The target is coenzyme PQQ synthesis protein D (PqqD) from Micromonosporaceae.

Target sequence: MSEQQTTHRVDRARVVWRQTGQEIVVLDTVGAVYYGLDRSGALLWELLVTGTPESELVARLVRDAPVDPAQARKDVHTFLTELRRHGLLEPV

Starting nanobody binder, numbered sequentially: QVQLVESGGGLVRTGGSLRLSCAASGSIGSDYIMKWYRQAPGLQREWIATIVDDEFSNYASSVEGRFTGSRENEETVYLYLNNLEPEDTAVYYCEVRDVSTGTTYWGQGTQVTVSS

Here is the predicted structure of the unmutated complex.
Amino acid sequence: MSEQQTTHRVDRARVVWRQTGQEIVVLDTVGAVYYGLDRSGALLWELLVTGTPESELVARLVRDAPVDPAQARKDVHTFLTELRRHGLLEPV
Amino acid sequence: QVQLVESGGGLVRTGGSLRLSCAASGSIGSDYIMKWYRQAPGLQREWIATIVDDEFSNYASSVEGRFTGSRENEETVYLYLNNLEPEDTAVYYCEVRDVSTGTTYWGQGTQVTVSS
């Protein structure tokens, strides 16, 4: 079984967002709650809008942030976990 | 209490354009989220757009770049349908969610038919 088969995607029917500088403001239109994404979160969000496996998110952080691969994997895992906890991603 | 009326549908040829409107009868206040859905014959209702204001809007990938929403005022939202294709044939519905109560209201729909 391939470890990277899951595609993670923003629930576009639920959220709206806008770019503010290098950051993103997200509105959950069901919960009426705003979330702020810093520069790293905004980079990952860009990929999540069209749908991406976790490995591409890790690669993006390693490429564009000052973080080693082990830390990038942890940061991506935490980020995805938080987005799912808040209901901001499409169910898998 | 709140009634939503969609209008602006009709018959149009491929490549044509229409402007749909969703108007609330009665006051719903300023704290609401408006969405557009459509339902083609035999298919499930499909979300196509969310319009909060000029800075917060989102579209389904199937219509992005062709459909544009704008909020006229607290009671009326438009959806501009451009470069229509036969696959856009559907009944179009607006949905309003009152943020303060969580109550959702639906219109009766307006038919859009795109001929080849």

All structures and effects on binding are computed estimates, untested by experiment.

## Variant 1: positions 50 and 56

With binder threonine 50 changed to serine and phenylalanine 56 to methionine, both in CDR2, we expect stronger binding than for the starting design. Thr50 packs against target Val16, whereas Ser50 only grazes Ala13 and Val16. Met56 keeps the phenylalanine's contacts with target Val16, Trp17 and Tyr34 but gives up Arg18 and Val25. A flexible side chain may fit this largely hydrophobic strand surface better, although the contacts alone do not explain the gain. Both substitutions enter the template, the best design so far, on which each new variant is built.

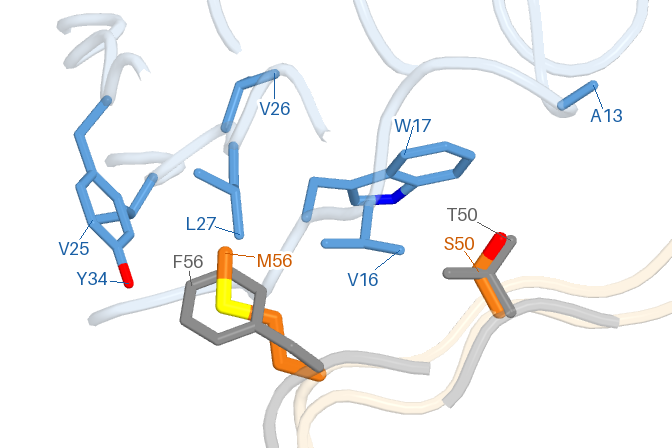
Threonine 50 to serine and phenylalanine 56 to methionine, with old side chains in gray, new ones in orange and target residues, including Val16, Trp17 and Tyr34, in blue. Here and below, any dashes link polar atoms that lie close in one sampled model; some don't hold up in repeat predictions, and the text doesn't count them.

## Variant 2: positions 57 and 102

Changing serine 57 to leucine in CDR2 and glycine 102 to leucine in CDR3 is predicted to be favorable for binding. Position 57 brushes target Val16 before and after. Gly102 has no stable contact, while Leu102 just reaches the target loop at Val30, Gly31 and the adjoining Ala32. Added nonpolar surface at the interface margins may help, but neither leucine can be credited alone. Both are carried forward.

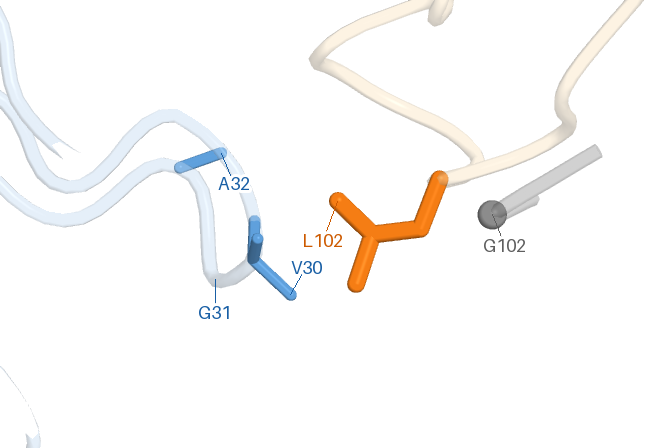
Glycine 102 to leucine, beside target Val30, Gly31 and Ala32.

## Variant 3: positions 57 and 59

Comparing leucine 57 to lysine plus tyrosine 59 to proline with the template, predicted binding gives a large advantage to the template. There, Leu57 lightly touches target Val16 and the Tyr59 backbone hydrogen-bonds to target Arg12. The variant cannot be placed reliably, so its contacts are unknown. Proline restricts the backbone and lacks an amide hydrogen, which could distort this end of CDR2.

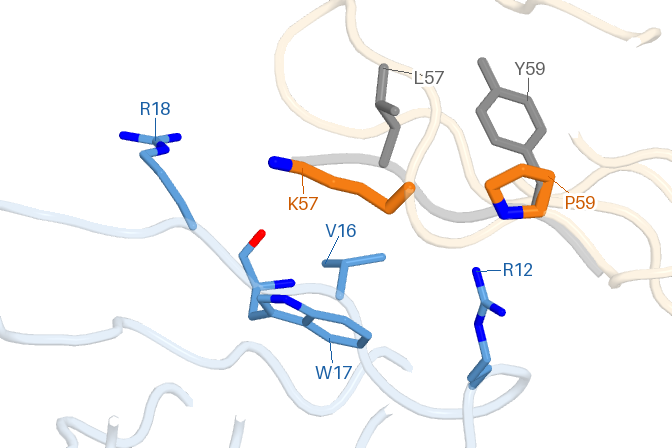
Leucine 57 to lysine and tyrosine 59 to proline, overlaid on the template's pose near target Arg12, Val16, Trp17 and Arg18.

## Variant 4: positions 97 and 99

The CDR3 variant combining arginine 97 to lysine and valine 99 to threonine outperforms the template in modeled binding. Arg97 hydrogen-bonds to the backbone of target Val30, whereas Lys97 packs against that residue. Thr99 rests on target Ala32, which Val99 scarcely reaches. A closer fit of CDR3 may outweigh the lost hydrogen bond, though the two effects are not separated. Both substitutions join the template.

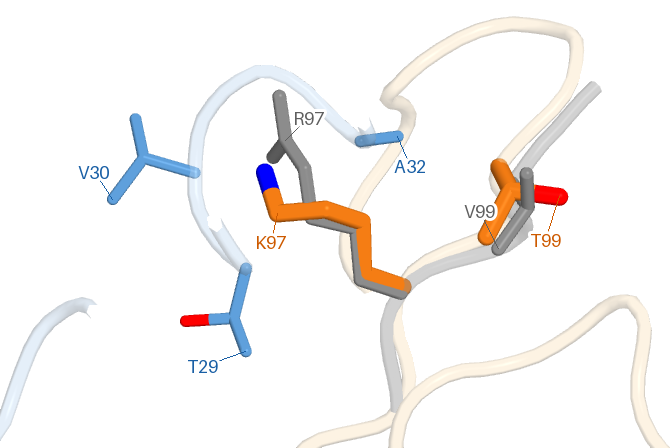
Arginine 97 to lysine and valine 99 to threonine, with target Thr29, Val30 and Ala32.

## Variant 5: positions 35 and 50

For lysine 35 to leucine in CDR1, with serine 50 to threonine, we expect weaker binding than the template's. Lys35 hydrogen-bonds to the target's Ala13 backbone and to Thr29, against which it also packs, linking two loops. The shorter, nonpolar Leu35 makes no lasting contact. Thr50 restores packing on target Val16, and binder Lys97 gains a hydrogen bond to the target's Thr29 backbone, but these apparently do not compensate. Neither substitution is kept.

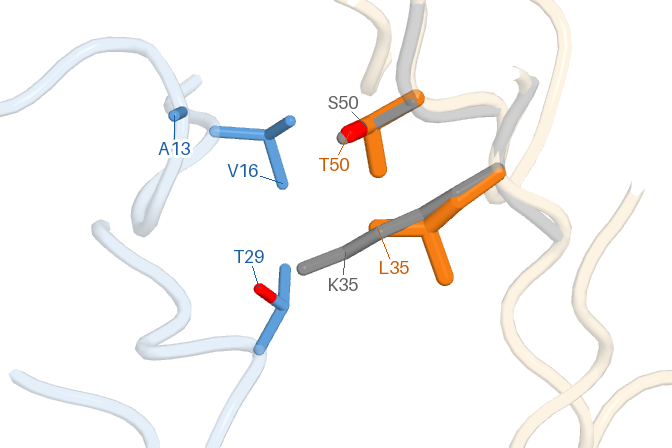
Lysine 35 to leucine and serine 50 to threonine, with target Ala13, Val16 and Thr29.

## Variant 6: positions 57 and 102

Leucine 57 to isoleucine, together with leucine 102 to serine, is computed to be unfavorable for binding. Ile57 skims target Val16 just as leucine does, while Ser102 loses the light contact with target Val30 through Ala32. Binder Val52 replaces Ile33 in packing against target Leu27. The result fits a benefit from leucine at 102, although branching at 57 may also matter. The template is unchanged.

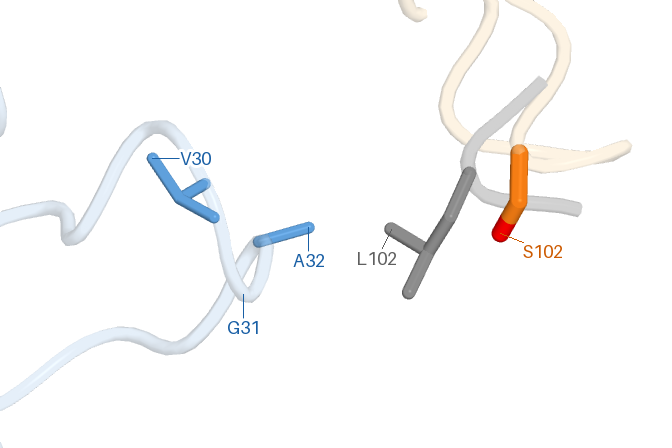
Leucine 102 to serine, near target Val30, Gly31 and Ala32.

## Variant 7: positions 50 and 56

When serine 50 to glycine and methionine 56 to serine are set against the template, the template leads by a wide margin in predicted binding. In the current template, Met56 lies across target Val16, Trp17, Arg18, Leu27 and Tyr34. Ser56 offers only a hydrogen bond to Arg18, probably a poor exchange for that buried surface. Gly50 still grazes target Val16 but no longer Ala13, and binder Asn58 loses a hydrogen bond to target Arg12.

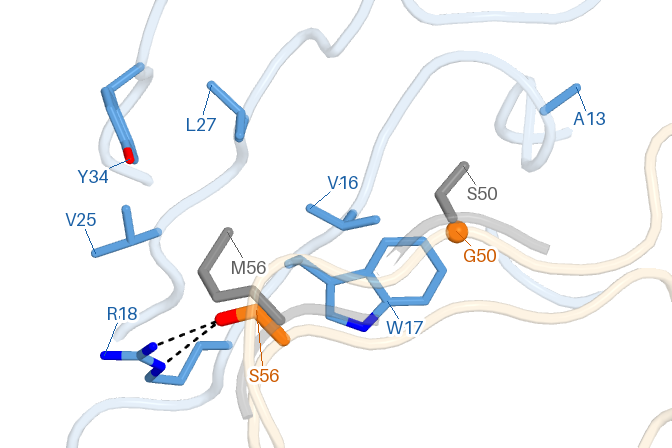
Serine 50 to glycine and methionine 56 to serine, with target residues including Val16, Trp17, Arg18 and Tyr34.

## Variant 8: positions 56 and 102

The variant reverting methionine 56 to phenylalanine and leucine 102 to glycine underperforms the template in computed binding. Phe56 covers the same target residues as methionine and adds Val25. Gly102, however, gives up the target's Val30 loop, and binder Asn58 again loses a hydrogen bond to target Arg12. Broader contact at one position thus need not improve the whole design, though the cost cannot be assigned to either reversion. Both are discarded.

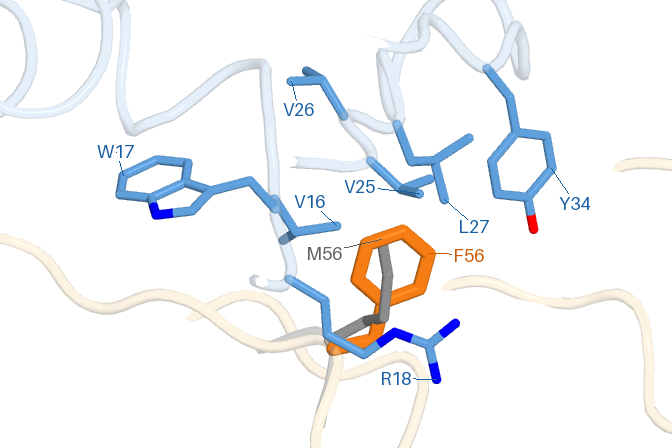
Methionine 56 to phenylalanine, with target residues including Val16, Trp17, Val25 and Tyr34.

## Variant 9: positions 57 and 59

With leucine 57 changed to proline and tyrosine 59 to lysine, binding is expected to be much weaker than the template's. No dependable bound arrangement emerges, leaving the fate of the light contact with target Val16 and the backbone bond to target Arg12 unknown. As in variant 3, a proline may disturb the CDR2 backbone, but both variants also remove Tyr59. The template stands.

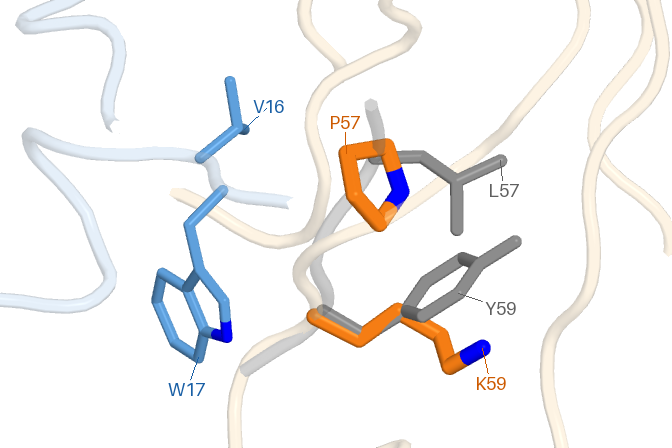
Leucine 57 to proline and tyrosine 59 to lysine, overlaid on the template's pose beside target Val16 and Trp17.

## Variant 10: positions 56 and 59

Methionine 56 to glutamine, paired with tyrosine 59 to lysine, is predicted to be strongly unfavorable for binding. Glutamine resembles methionine in length but is polar, and the broad packing shrinks to a glancing contact with target Trp17. Lys59 only brushes target Arg12, without the backbone hydrogen bond, and binder Asn58 also loses a bond to that arginine. Disturbing both the hydrophobic patch and the Arg12 site plausibly explains the drop. Neither substitution is retained.

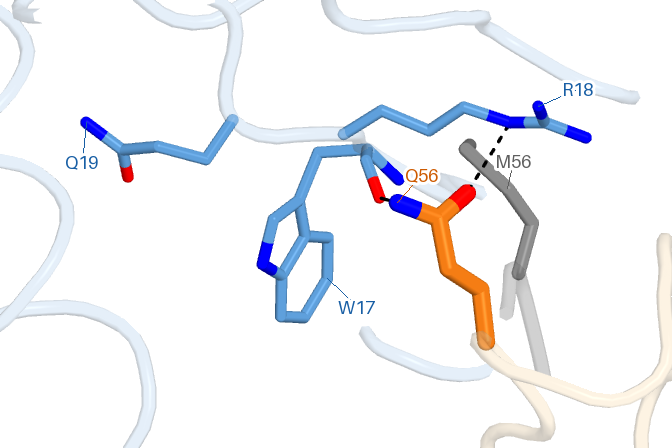
Methionine 56 to glutamine, with the template laid onto the variant's pose near target Trp17, Arg18 and Gln19.

## Variant 11: positions 35 and 57

For lysine 35 to arginine plus leucine 57 to lysine versus the template, the advantage in modeled binding goes to the template. Arg35 preserves the hydrogen bonds to the target's Ala13 backbone and Thr29, but not the packing on Thr29. Lys57, like leucine, hardly touches target Val16. Binder Ile33 and Val52 gain packing on target Ala32 and Leu27, respectively. These contacts offer no clear explanation; the bulkier arginine or the new charge at 57 could be responsible.

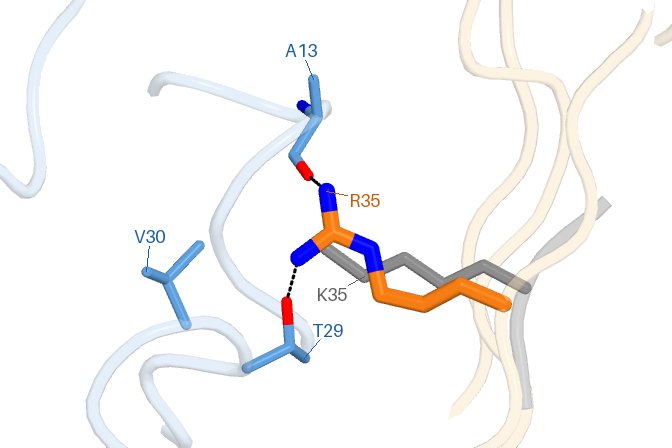
Lysine 35 to arginine, with target Ala13, Thr29 and Val30.

## Variant 12: positions 33 and 102

The variant carrying isoleucine 33 to valine in CDR1 and leucine 102 to isoleucine falls far short of the template in predicted binding. Val33, one carbon smaller, keeps target Thr29 but no longer reaches Leu27. Ile102 retains a faint contact with target Ala32 and loses Val30 and Gly31. Reach may matter at both sites, although such modest contact changes do not fully explain so large an effect. The pair is set aside.

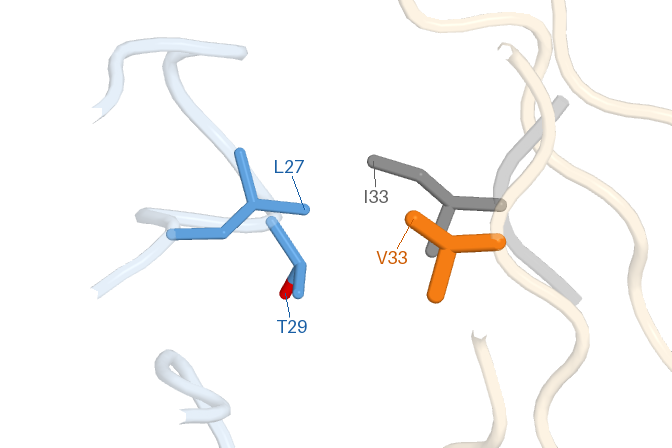
Isoleucine 33 to valine, beside target Leu27 and Thr29.

## Variant 13: positions 59 and 99

For tyrosine 59 to serine with threonine 99 to leucine, we expect far weaker binding than the template's. Leu99 packs on target Ala32 as threonine does, but Ser59 trades the backbone hydrogen bond to target Arg12 for a marginal contact. Binder Met56 loses target Val16, Trp17 and Arg18, while binder Val52 and Leu57 settle against Val16. This rearrangement suggests that the Tyr59 side chain helps position CDR2, though Leu99 may contribute. The template is retained.

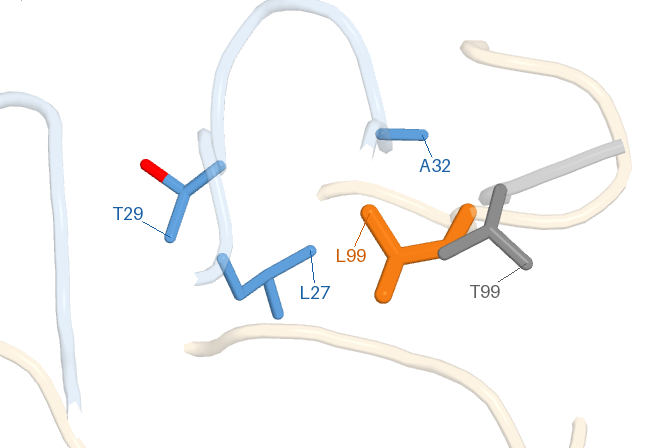
Threonine 99 to leucine, with target Leu27, Thr29 and Ala32.

## Variant 14: positions 56 and 97

Changing methionine 56 to leucine and lysine 97 to tyrosine is highly unfavorable for modeled binding. The branched Leu56 holds target Val16 and Trp17 but misses Arg18, Leu27 and Tyr34, so hydrophobicity alone may be insufficient here. Tyr97 merely skims target Thr29 and Val30, replacing the lysine's packing on Val30, and binder Ile33 loses target Leu27. Neither substitution is carried forward.

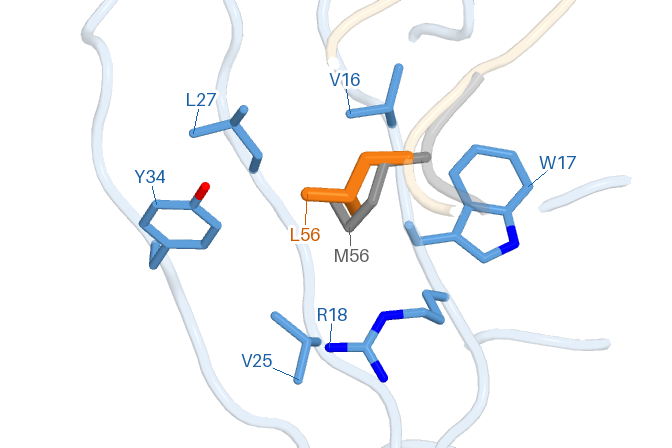
Methionine 56 to leucine, with target residues including Val16, Trp17, Leu27 and Tyr34.

## Variant 15: positions 50 and 55

Weighing serine 50 to aspartate and glutamate 55 to aspartate against the template, computed binding heavily favors the template. Asp50 packs on target Val16, which serine only grazes, probably at the cost of placing a charge against a nonpolar side chain. The shorter Asp55 still contacts target Arg18 but loses the glutamate's salt bridge. Binder Asp53 forms one instead, and binder Val52 and Asn58 gain packing on target Leu27 and Arg12, respectively, apparently without making up the difference.

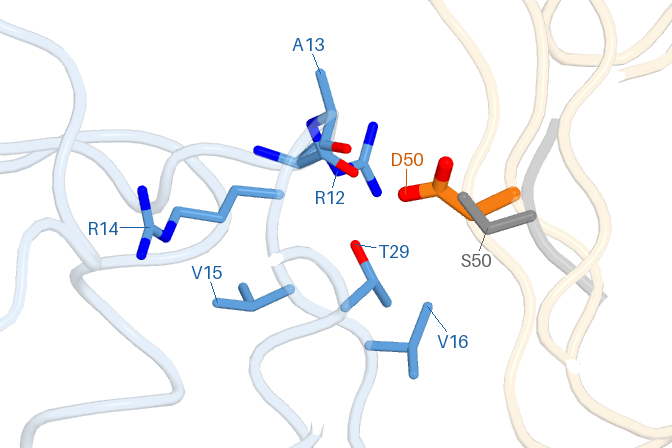
Serine 50 to aspartate, with target Arg12 through Val16 and Thr29.

## Variant 16: positions 50 and 55

The variant with serine 50 to proline and glutamate 55 to serine greatly underperforms the template in predicted binding. Its placement on the target is too uncertain to assign contacts. Serine cannot reproduce the Glu55 salt bridge to target Arg18, and proline may deform the start of CDR2, where Ser50 lies near target Ala13 and Val16. The template stays as it is.

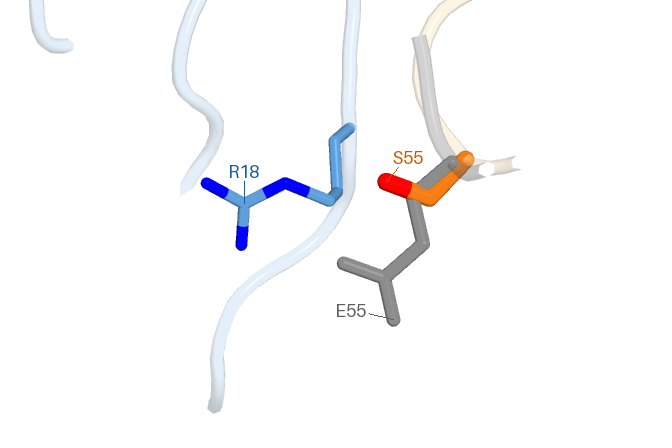
Glutamate 55 to serine, beside target Arg18.

## Variant 17: positions 35 and 102

With lysine 35 changed to serine and leucine 102 to isoleucine, we expect much weaker binding than the template's. The model yields no reliable complex. Serine is probably too short to link target Ala13 and Thr29 as lysine does, and isoleucine may fit the target's Val30 loop less well than leucine, as variant 12 suggests. Neither substitution is adopted.

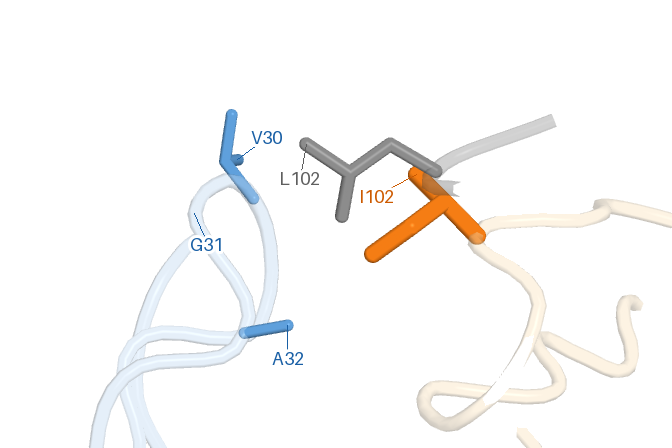
Leucine 102 to isoleucine, near target Val30, Gly31 and Ala32.

## Final design and interface preferences

The best design overall is variant 4, which combines threonine 50 to serine, phenylalanine 56 to methionine, serine 57 to leucine, arginine 97 to lysine, valine 99 to threonine and glycine 102 to leucine. Its predicted binding is far better than the starting design's, and its interface is modeled with moderate confidence.

Final sequence: QVQLVESGGGLVRTGGSLRLSCAASGSIGSDYIMKWYRQAPGLQREWIASIVDDEMLNYASSVEGRFTGSRENEETVYLYLNNLEPEDTAVYYCEVKDTSTLTTYWGQGTQVTVSS

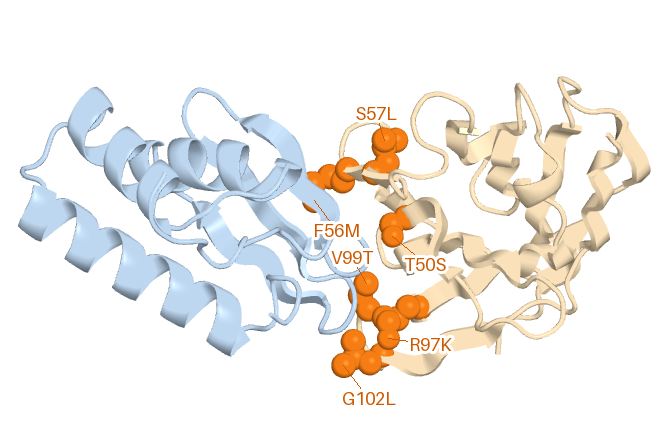
The whole final complex, with the target in pale blue, the binder in pale orange and side chains that differ from the start as orange spheres.

The predictions favor a long, flexible, nonpolar side chain at binder position 56, where methionine spans target Val16, Trp17, Arg18, Leu27 and Tyr34. Polar anchors surround it: binder Lys35 links target Ala13 and Thr29, binder Glu55 pairs with target Arg18, and binder Asn58, Glu64 and the Tyr59 backbone hold target Arg12, supported by packing from framework Trp47. Along the target stretch from Leu27 to Ala32, the preferred binder residues are Ile33, Lys97, Thr99 and Leu102. A small, uncharged serine at 50 and a leucine at 57 complete the favored set.

Because substitutions come in pairs, individual preferences remain inferences. With that caveat, the predictions argue against proline at 50, 57 or 59, polar residues or leucine at 56, a negative charge at 50, shorter side chains at 33 or 55, and replacement of Lys35, Tyr59 or Leu102.